Side-chain changes in a minibinder against a NodB homology domain-containing protein

A binder for this site on an Actinomycetes NodB homology domain-containing protein has to cope with a mixed surface. Arginines and acidic residues project from a largely helical face, with alanine, leucine and methionine among them. Covering nonpolar groups is generally favorable, but taking water away from the charges beside them costs energy unless they find new partners.

The target sequence is: MTTARRVVLTFDNGPTPGVTEQVLDHLASRSLQAVFFMVGRDLLDPARRRLAESVKAAGHWIGNHTMTHSVLLGTDDSPDLPRREIAAASEVLGDLADERKLFRPWGGGGVLDRRLFHRRSLQFLADHGYTCLLWNSVPRDWEDEKGWPARARADIDAKAHTVVVLHDIPGAALAALPQFLDDLLDAGTEFTREFPEDCLAVDAGMITPVAEAYVQRSE

The starting design, a 65-residue minibinder with two helices, is: GPSGPVLKQMAKVRKRIKRLVAQLRATKQEMKAAGGMTPETEREFQRLLRKLFAALDEYDELAAQ

The predicted pose of the binder on its target:
């Protein structure tokens, strides 16, 4: 007697040779598609860029995950920060990104608080037409390779529409991913790339009410 | 929106941005071939990044006119 749960699968910090290919195989064998948020500096490596082209060719969406994955945007008030961390990564992504202009900030361990955005970075995302996708499930696959599925399922069971943050890096989501996907499919889960409004800080260039909780305030 | 001369300058800056990304990729390739970063390739990489950031700033300034 459960209502169908809606899940958006997202993967951060790939592509990773030897890992991302296997993630793609598990998704393809189940006819599933996901969103991959990629760090600009990593995509300067031609081998990783070719792998990212395979991600796109397989029908997945690719988004901008900052240039360096090292700055909580709300903790740096430099006027050039949005260009350094957002625009630069978009230039490196080039044709890998599409008209959706998807972006996800670095969350410092998945905590949603006022460190996430400086007002300048939030306005930059809006002015340049980005869609900024946050999350509502961080099962910590990067630090608990075997235990993360139980945390993700608890979040999915508690919500109608869940955005799960996984990582296609060594020692994170991959090993448990096939069983996790099968369990969700057996439970009748609806996999989608429609995003819940509660996870959108910017929606196609329009700052949402959600964003105001995550903007660093001036002192 | 931008005037004709401003649009022409924006196109020049776009071309320079694409060249800088290509140069960053080439530097990354050199680092990988050498088995890692050297002081020379690190300085070149940082120099190219600073140029990219400046070009992006220039583009945004032009677009705001």
């Amino acid at each position: 007697m459960t209502t169908a749960r809606r899940v958006v699968l997202t993967f951060d910090n790939g592509p990773t040779p030897g890992v991302t290919e296997q993630v793609l195989d598990h998704l393809a064998s189940r006819s599933l598609q996901a969103v991959f948020f990629m760090v600009g500096r990593d995509l300067l490596d031609p081998a990783r860029r070719r792998l990212a082209e395979s991600v796109k060719a397989a029908g997945h969406w690719i988004g901008n995950h900052t240039m360096t994955h090292s700055v909580l945007l709300g903790t740096d008030d430099s006027p050039d920060l949005p260009r350094r961390e957002i625009a630069a990564a978009s230039e490196v992504l080039g044709d890998l990104a599409d008209e959706r202009k998807l972006f996800r900030p670095w969350g410092g361990g998945g905590v949603l608080d006022r460190r996430l955005f400086h007002r300048r970075s939030l306005q930059f995302l809006a002015d340049h037409g980005y869609t900024c996708l946050l999350w509502n499930s961080v099962p910590r696959d990067w630090e608990d390779e075997k235990g993360w599925p139980a945390r993700a399922r608890a979040d999915i069971d508690a919500k109608a529409h869940t955005v799960v943050v996984l990582h296609d890096i060594p020692g994170a989501a991959l090993a448990a991913l096939p069983q996790f996907l099968d369990d969700l499919l057996d439970a009748g889960t609806e996999f989608t790339r429609e995003f819940p409004e509660d996870c959108l800080a910017v929606d196609a260039g329009m700052i949402t009410p959600v964003a105001e909780a995550y903007v660093q305030r001036s002192e | 929106g931008p005037s004709g001369p401003v649009l022409k300058q924006m196109a020049k800056v776009r071309k320079r941005i694409k060249r800088l990304v290509a140069q960053l990729r080439a530097t990354k390739q050199e680092m990988k071939a050498a088995g890692g970063m050297t002081p020379e390739t690190e300085r070149e990489f940082q120099r190219l990044l600073r140029k990219l950031f400046a070009a992006l700033d220039e583009y945004d300034e032009l677009a705001a006119q």

Every structure here is computed, and every gain, loss or lack of effect is likewise a calculated estimate rather than a measurement. Each mutant is made from and compared with the working design, meaning the best sequence so far, which at the outset is the starting design.

R14→S, in the binder's first helix, is predicted to weaken binding. A long, positively charged side chain gives way to a short polar one that is less at home in a helix. Neither the starting design nor this mutant can be placed reliably on the target, so there is no contact to blame, and R14 stays.

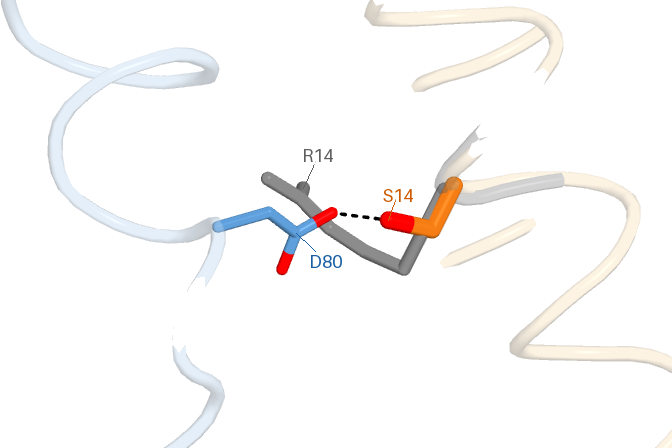
R14→S near target D80, with the old binder laid onto the new pose, the old side chain in gray, the new one in orange and the target residue in blue. Dashes in these pictures mark polar contacts in a single prediction; some don't hold up in repeat predictions, and the text doesn't count them.

With F45→W, in the second helix, predicted affinity decreases. Tryptophan keeps the position aromatic while adding bulk and a ring NH. The binding geometry is uncertain with either ring, which leaves open whether size or polarity matters here. The working design keeps its phenylalanine.

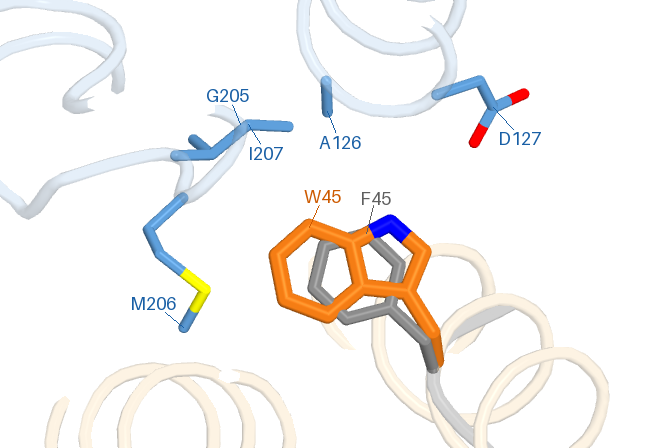
F45→W, with the old binder laid onto the new pose and target A126, D127, G205, M206 and I207 drawn.

The K28→H mutant is predicted to bind worse. This change in the first helix trades a flexible chain ending in a positive charge for a shorter, mostly neutral ring. The binder still has no well-defined position on the target, so contacts cannot explain the loss, and the change is dropped.

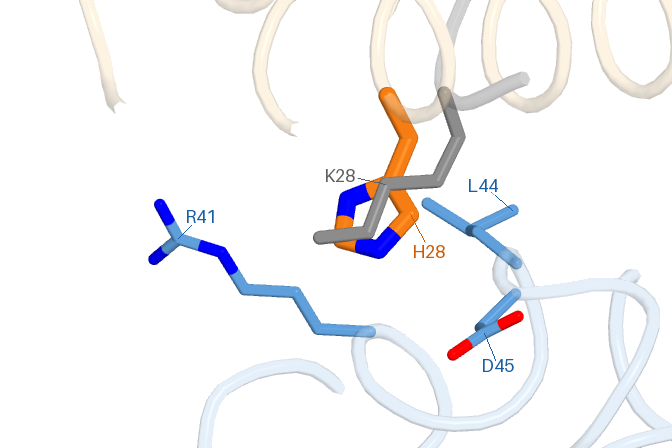
K28→H, shown with target R41, L44 and D45.

R14→E is expected to reduce affinity. It reverses the charge at this first-helix position, again without yielding a dependable model of the complex. Since both serine and glutamate fall short of arginine, the positive charge may be useful, although whether it serves the binder's own fold or its approach to the target is unclear. R14 is retained.

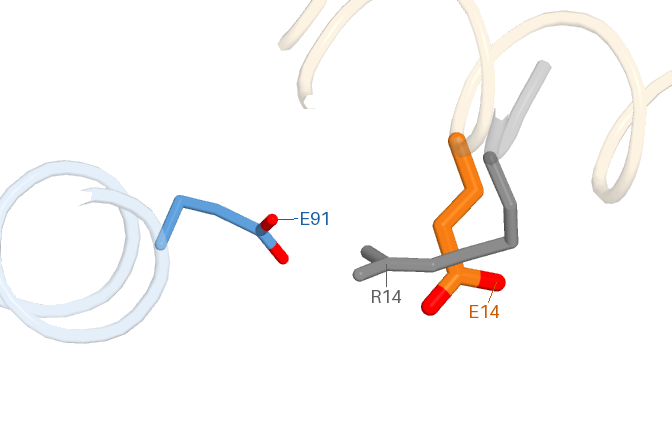
R14→E, shown with target E91.

For M31→I, predicted binding is reduced. Both residues are nonpolar, but isoleucine branches next to the backbone and is less adaptable than methionine. That could be awkward toward the end of the first helix, though with both complexes poorly defined it is only a guess. The starting sequence remains the working design.

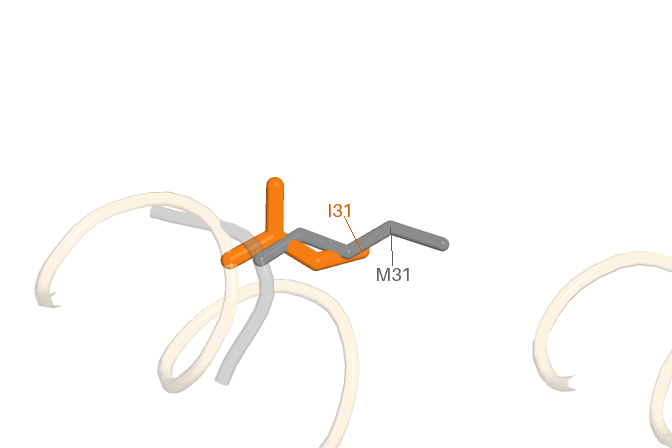
M31→I, with no target residue near enough to be drawn.

D57→L, in the second helix, is predicted to strengthen binding greatly. Where the aspartate version has no settled placement, the leucine version takes up a defined one, with L57 lying against target R83. An acid might seem the natural partner for arginine, but arginine also offers a hydrocarbon stem and a flat guanidinium face on which a nonpolar group can rest. Leucine favors a helix much more than aspartate does, too, so both packing and helix stability may contribute. L57 goes into the working design.

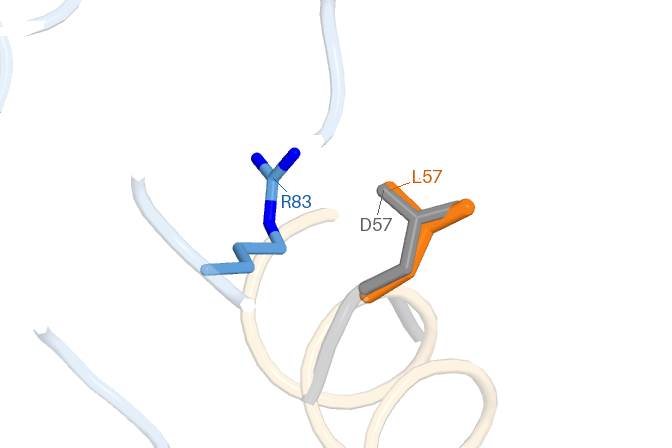
D57→L, shown with target R83.

With L57→M, predicted affinity decreases sharply. Leucine rests against target R83, whereas with methionine the whole complex becomes uncertain again. Methionine is also nonpolar and comfortable in a helix, so those properties alone are evidently not enough. The particular shape of the side chain may matter, but the contacts do not show how. Leucine is kept.

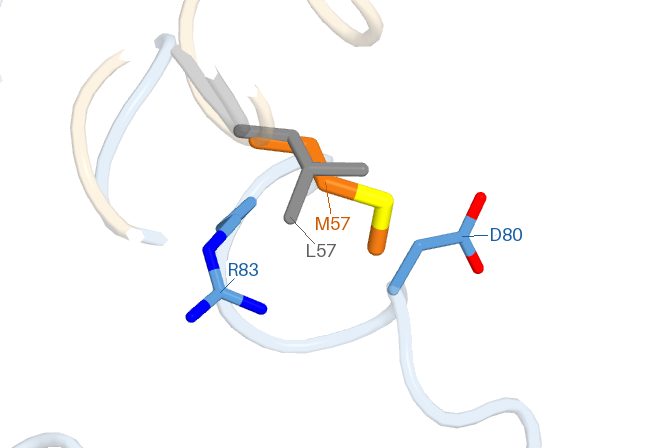
L57→M, shown with target D80 and R83.

K28→V is expected to enhance affinity. The lysine lies against target L44 and the loop residue D45, and valine keeps both neighbors, while elsewhere binder V21 loses touch with target E91. The lysine makes no salt bridge to D45 in the model, so its charge may be doing little, and a compact nonpolar group plausibly suits L44 better. Shortening alone may not suffice, given the result with the more polar histidine, although that change was made before L57 was present. V28 is carried forward.

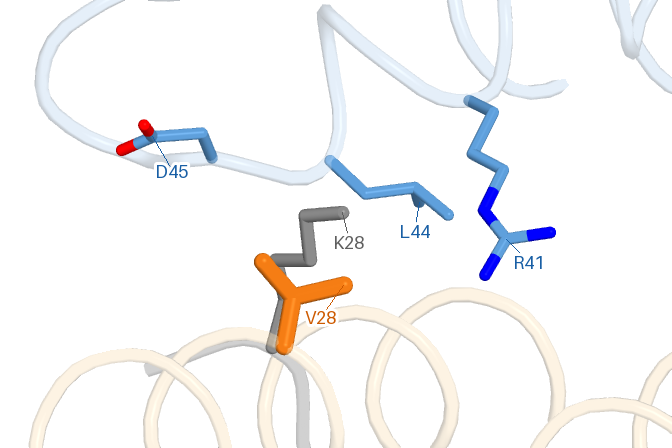
K28→V, shown with target R41, L44 and D45.

The L56→Y mutant is predicted to bind much worse. From the binder's second helix, L56 sits against A87, A88 and E91 on a target helix, and with tyrosine there the binder can no longer be placed with confidence. The small alanines let a partner come close to the target backbone, which probably leaves little room for a long, rigid phenol. The working design retains L56.

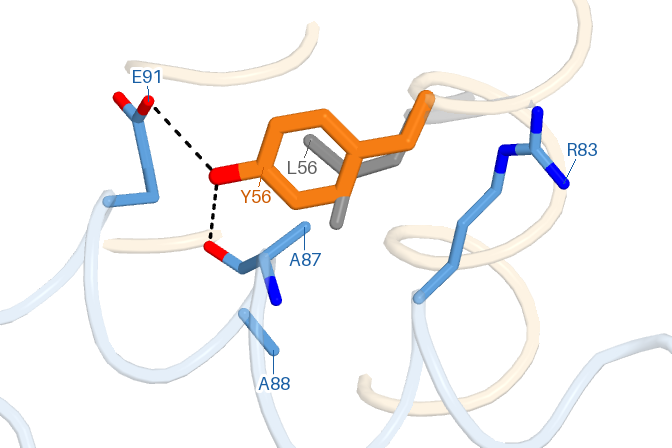
L56→Y, shown with target R83, A87, A88 and E91.

L56→W is predicted to weaken binding severely. Leucine's fit against target A87, A88 and E91 again gives way to an unreliable complex. Tryptophan offers plenty of nonpolar surface, so the result suggests that the trouble with tyrosine goes beyond its hydroxyl, and that large rings fit this patch poorly. The change is set aside.

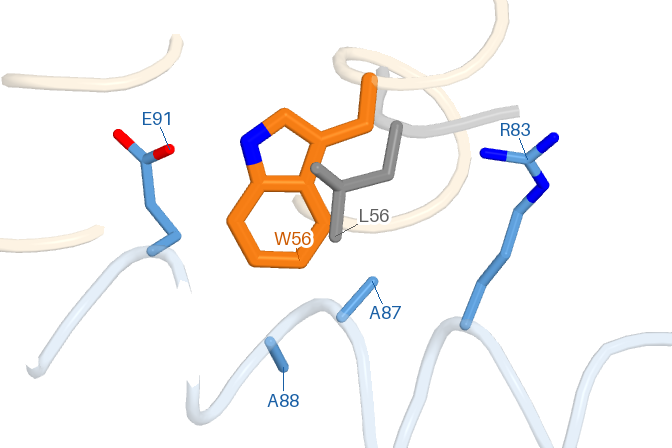
L56→W, shown with target R83, A87, A88 and E91.

With F53→A, predicted affinity increases greatly. In the second helix, the phenylalanine contacts target R84 and A88, while the alanine lies against R83 and R84. The effects spread along the interface. Binder M31 now meets target R41, binder L49 meets target R84, and binder R50 forms a salt bridge with target D80.

In exchange, binder L24 parts from target L44. Binder R25 gives up a hydrogen bond to the backbone of target V92, but also escapes the nearby positive charge of target R49. A reasonable reading is that the ring acts as a wedge, and removing it lets the binder settle differently against the target. A53 joins V28 and L57 in the working design.

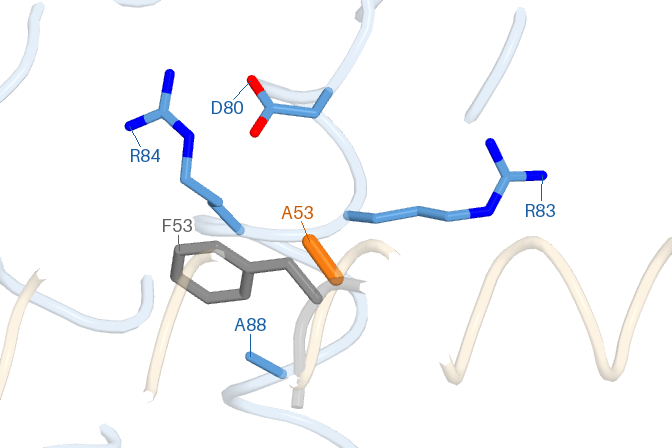
F53→A, shown with target D80, R83, R84 and A88.

After L57→E, predicted binding is essentially unchanged. Glutamate lies along target R83 as leucine does, with no salt bridge in the model. A negative charge is therefore tolerated here, at least with V28 and A53 present, which argues against reading D57→L simply as the removal of an acid. Glutamate's extra methylene and greater helix preference may supply what aspartate lacks, though why methionine fares so poorly remains unexplained. With nothing gained, L57 stays.

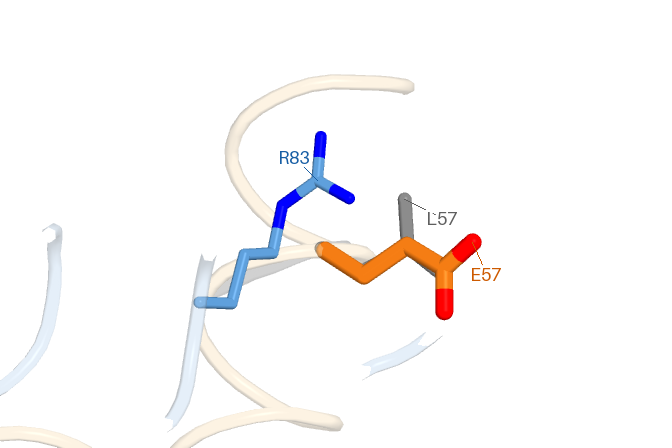
L57→E, shown with target R83.

The R50→P mutant is predicted to bind about as well as the working design. Arginine at this second-helix position pairs with target D80 and lies against target R84, while proline only grazes D80. Binder M31 also loses its contact with target R41, and binder F45 its contact with target L44. Relief of the repulsion between R50 and R84 may offset some of this, but proline usually disturbs a helix, and the contacts do not fully account for the tolerance. R50 is kept.

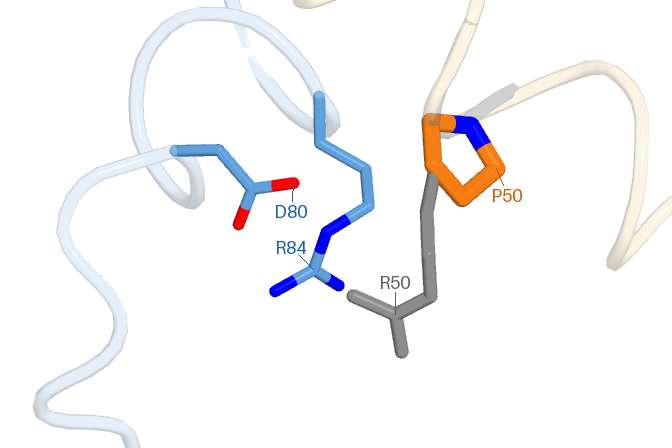
R50→P, shown with target D80 and R84.

A53→S leaves predicted affinity about the same. Serine preserves alanine's contacts with target R83 and R84 and adds a hydrogen bond to the backbone of target D80. Meanwhile binder R50 loses both its salt bridge to D80 and its packing against R84, so the gain and losses may roughly cancel. Taken with the phenylalanine result, this suggests that small size matters more than polarity at position 53. Alanine remains in place.

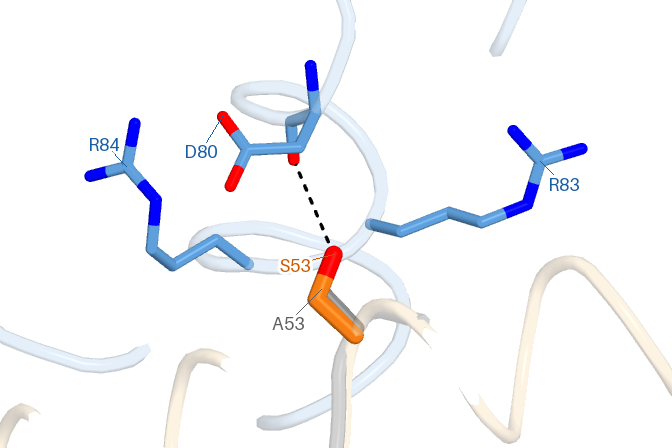
A53→S, shown with target D80, R83 and R84.

L56→E is expected to reduce affinity greatly. Leucine covers target A87, A88 and E91, and the glutamate mutant has no trustworthy binding geometry. In the same spot, a carboxylate would face methyl groups that cannot replace its water, along with the like charge of E91, which is a likely reason for the loss. The same change is tolerated at binder position 57, where the partner is an arginine. L56 stays.

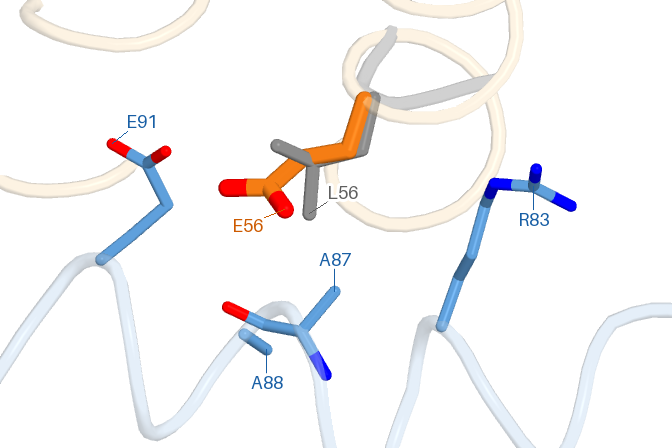
L56→E, with the mutant laid onto the earlier design's pose and target R83, A87, A88 and E91 drawn.

The best design of the series combines K28→V, F53→A and D57→L. It is predicted to bind far better than the starting design, and its interface is modelled with confidence.

Its sequence is: GPSGPVLKQMAKVRKRIKRLVAQLRATVQEMKAAGGMTPETEREFQRLLRKLAAALLEYDELAAQ

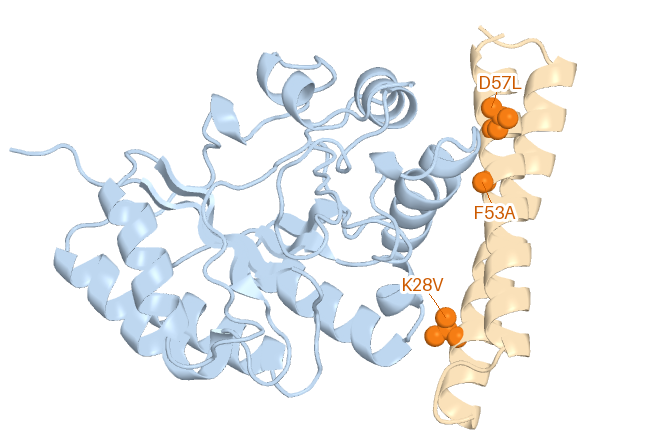
The whole final complex, with the target in pale blue, the binder in pale orange and the side chains from K28→V, F53→A and D57→L as orange spheres.

The predictions favor a binder whose second helix lies close along the target helix running from D80 to V92. Binder L49 meets target M67 and R84, L52 meets A88, and L56 covers A87, A88 and E91. Position 56 is best left as leucine, avoiding large aromatic rings and negative charge. Position 53 calls for something small, alanine or serine in preference to phenylalanine. Position 57 needs a side chain that lies well against target R83, where leucine and glutamate both serve and aspartate and methionine are disfavored.

Around target R41, L44 and D45, the models favor mostly nonpolar contact, with valine preferred to lysine or histidine at binder position 28. Binder R25, M31 and F45 also rest on this patch, while binder I17 reaches target E91. M31, F45 and R14 each outperform the replacements tried, although those comparisons come from uncertain complexes.

Salt bridges complete the modelled interface, joining binder K32, E42, R50 and D60 to target D45, R41, D80 and R83 respectively, with D60 also hydrogen-bonded to target H128. Of these binder residues only R50 is varied, and it can be replaced at little predicted cost. The clearest preference in the predictions is for side chains that fit closely at binder positions 53, 56 and 57, without excess bulk against the target helix.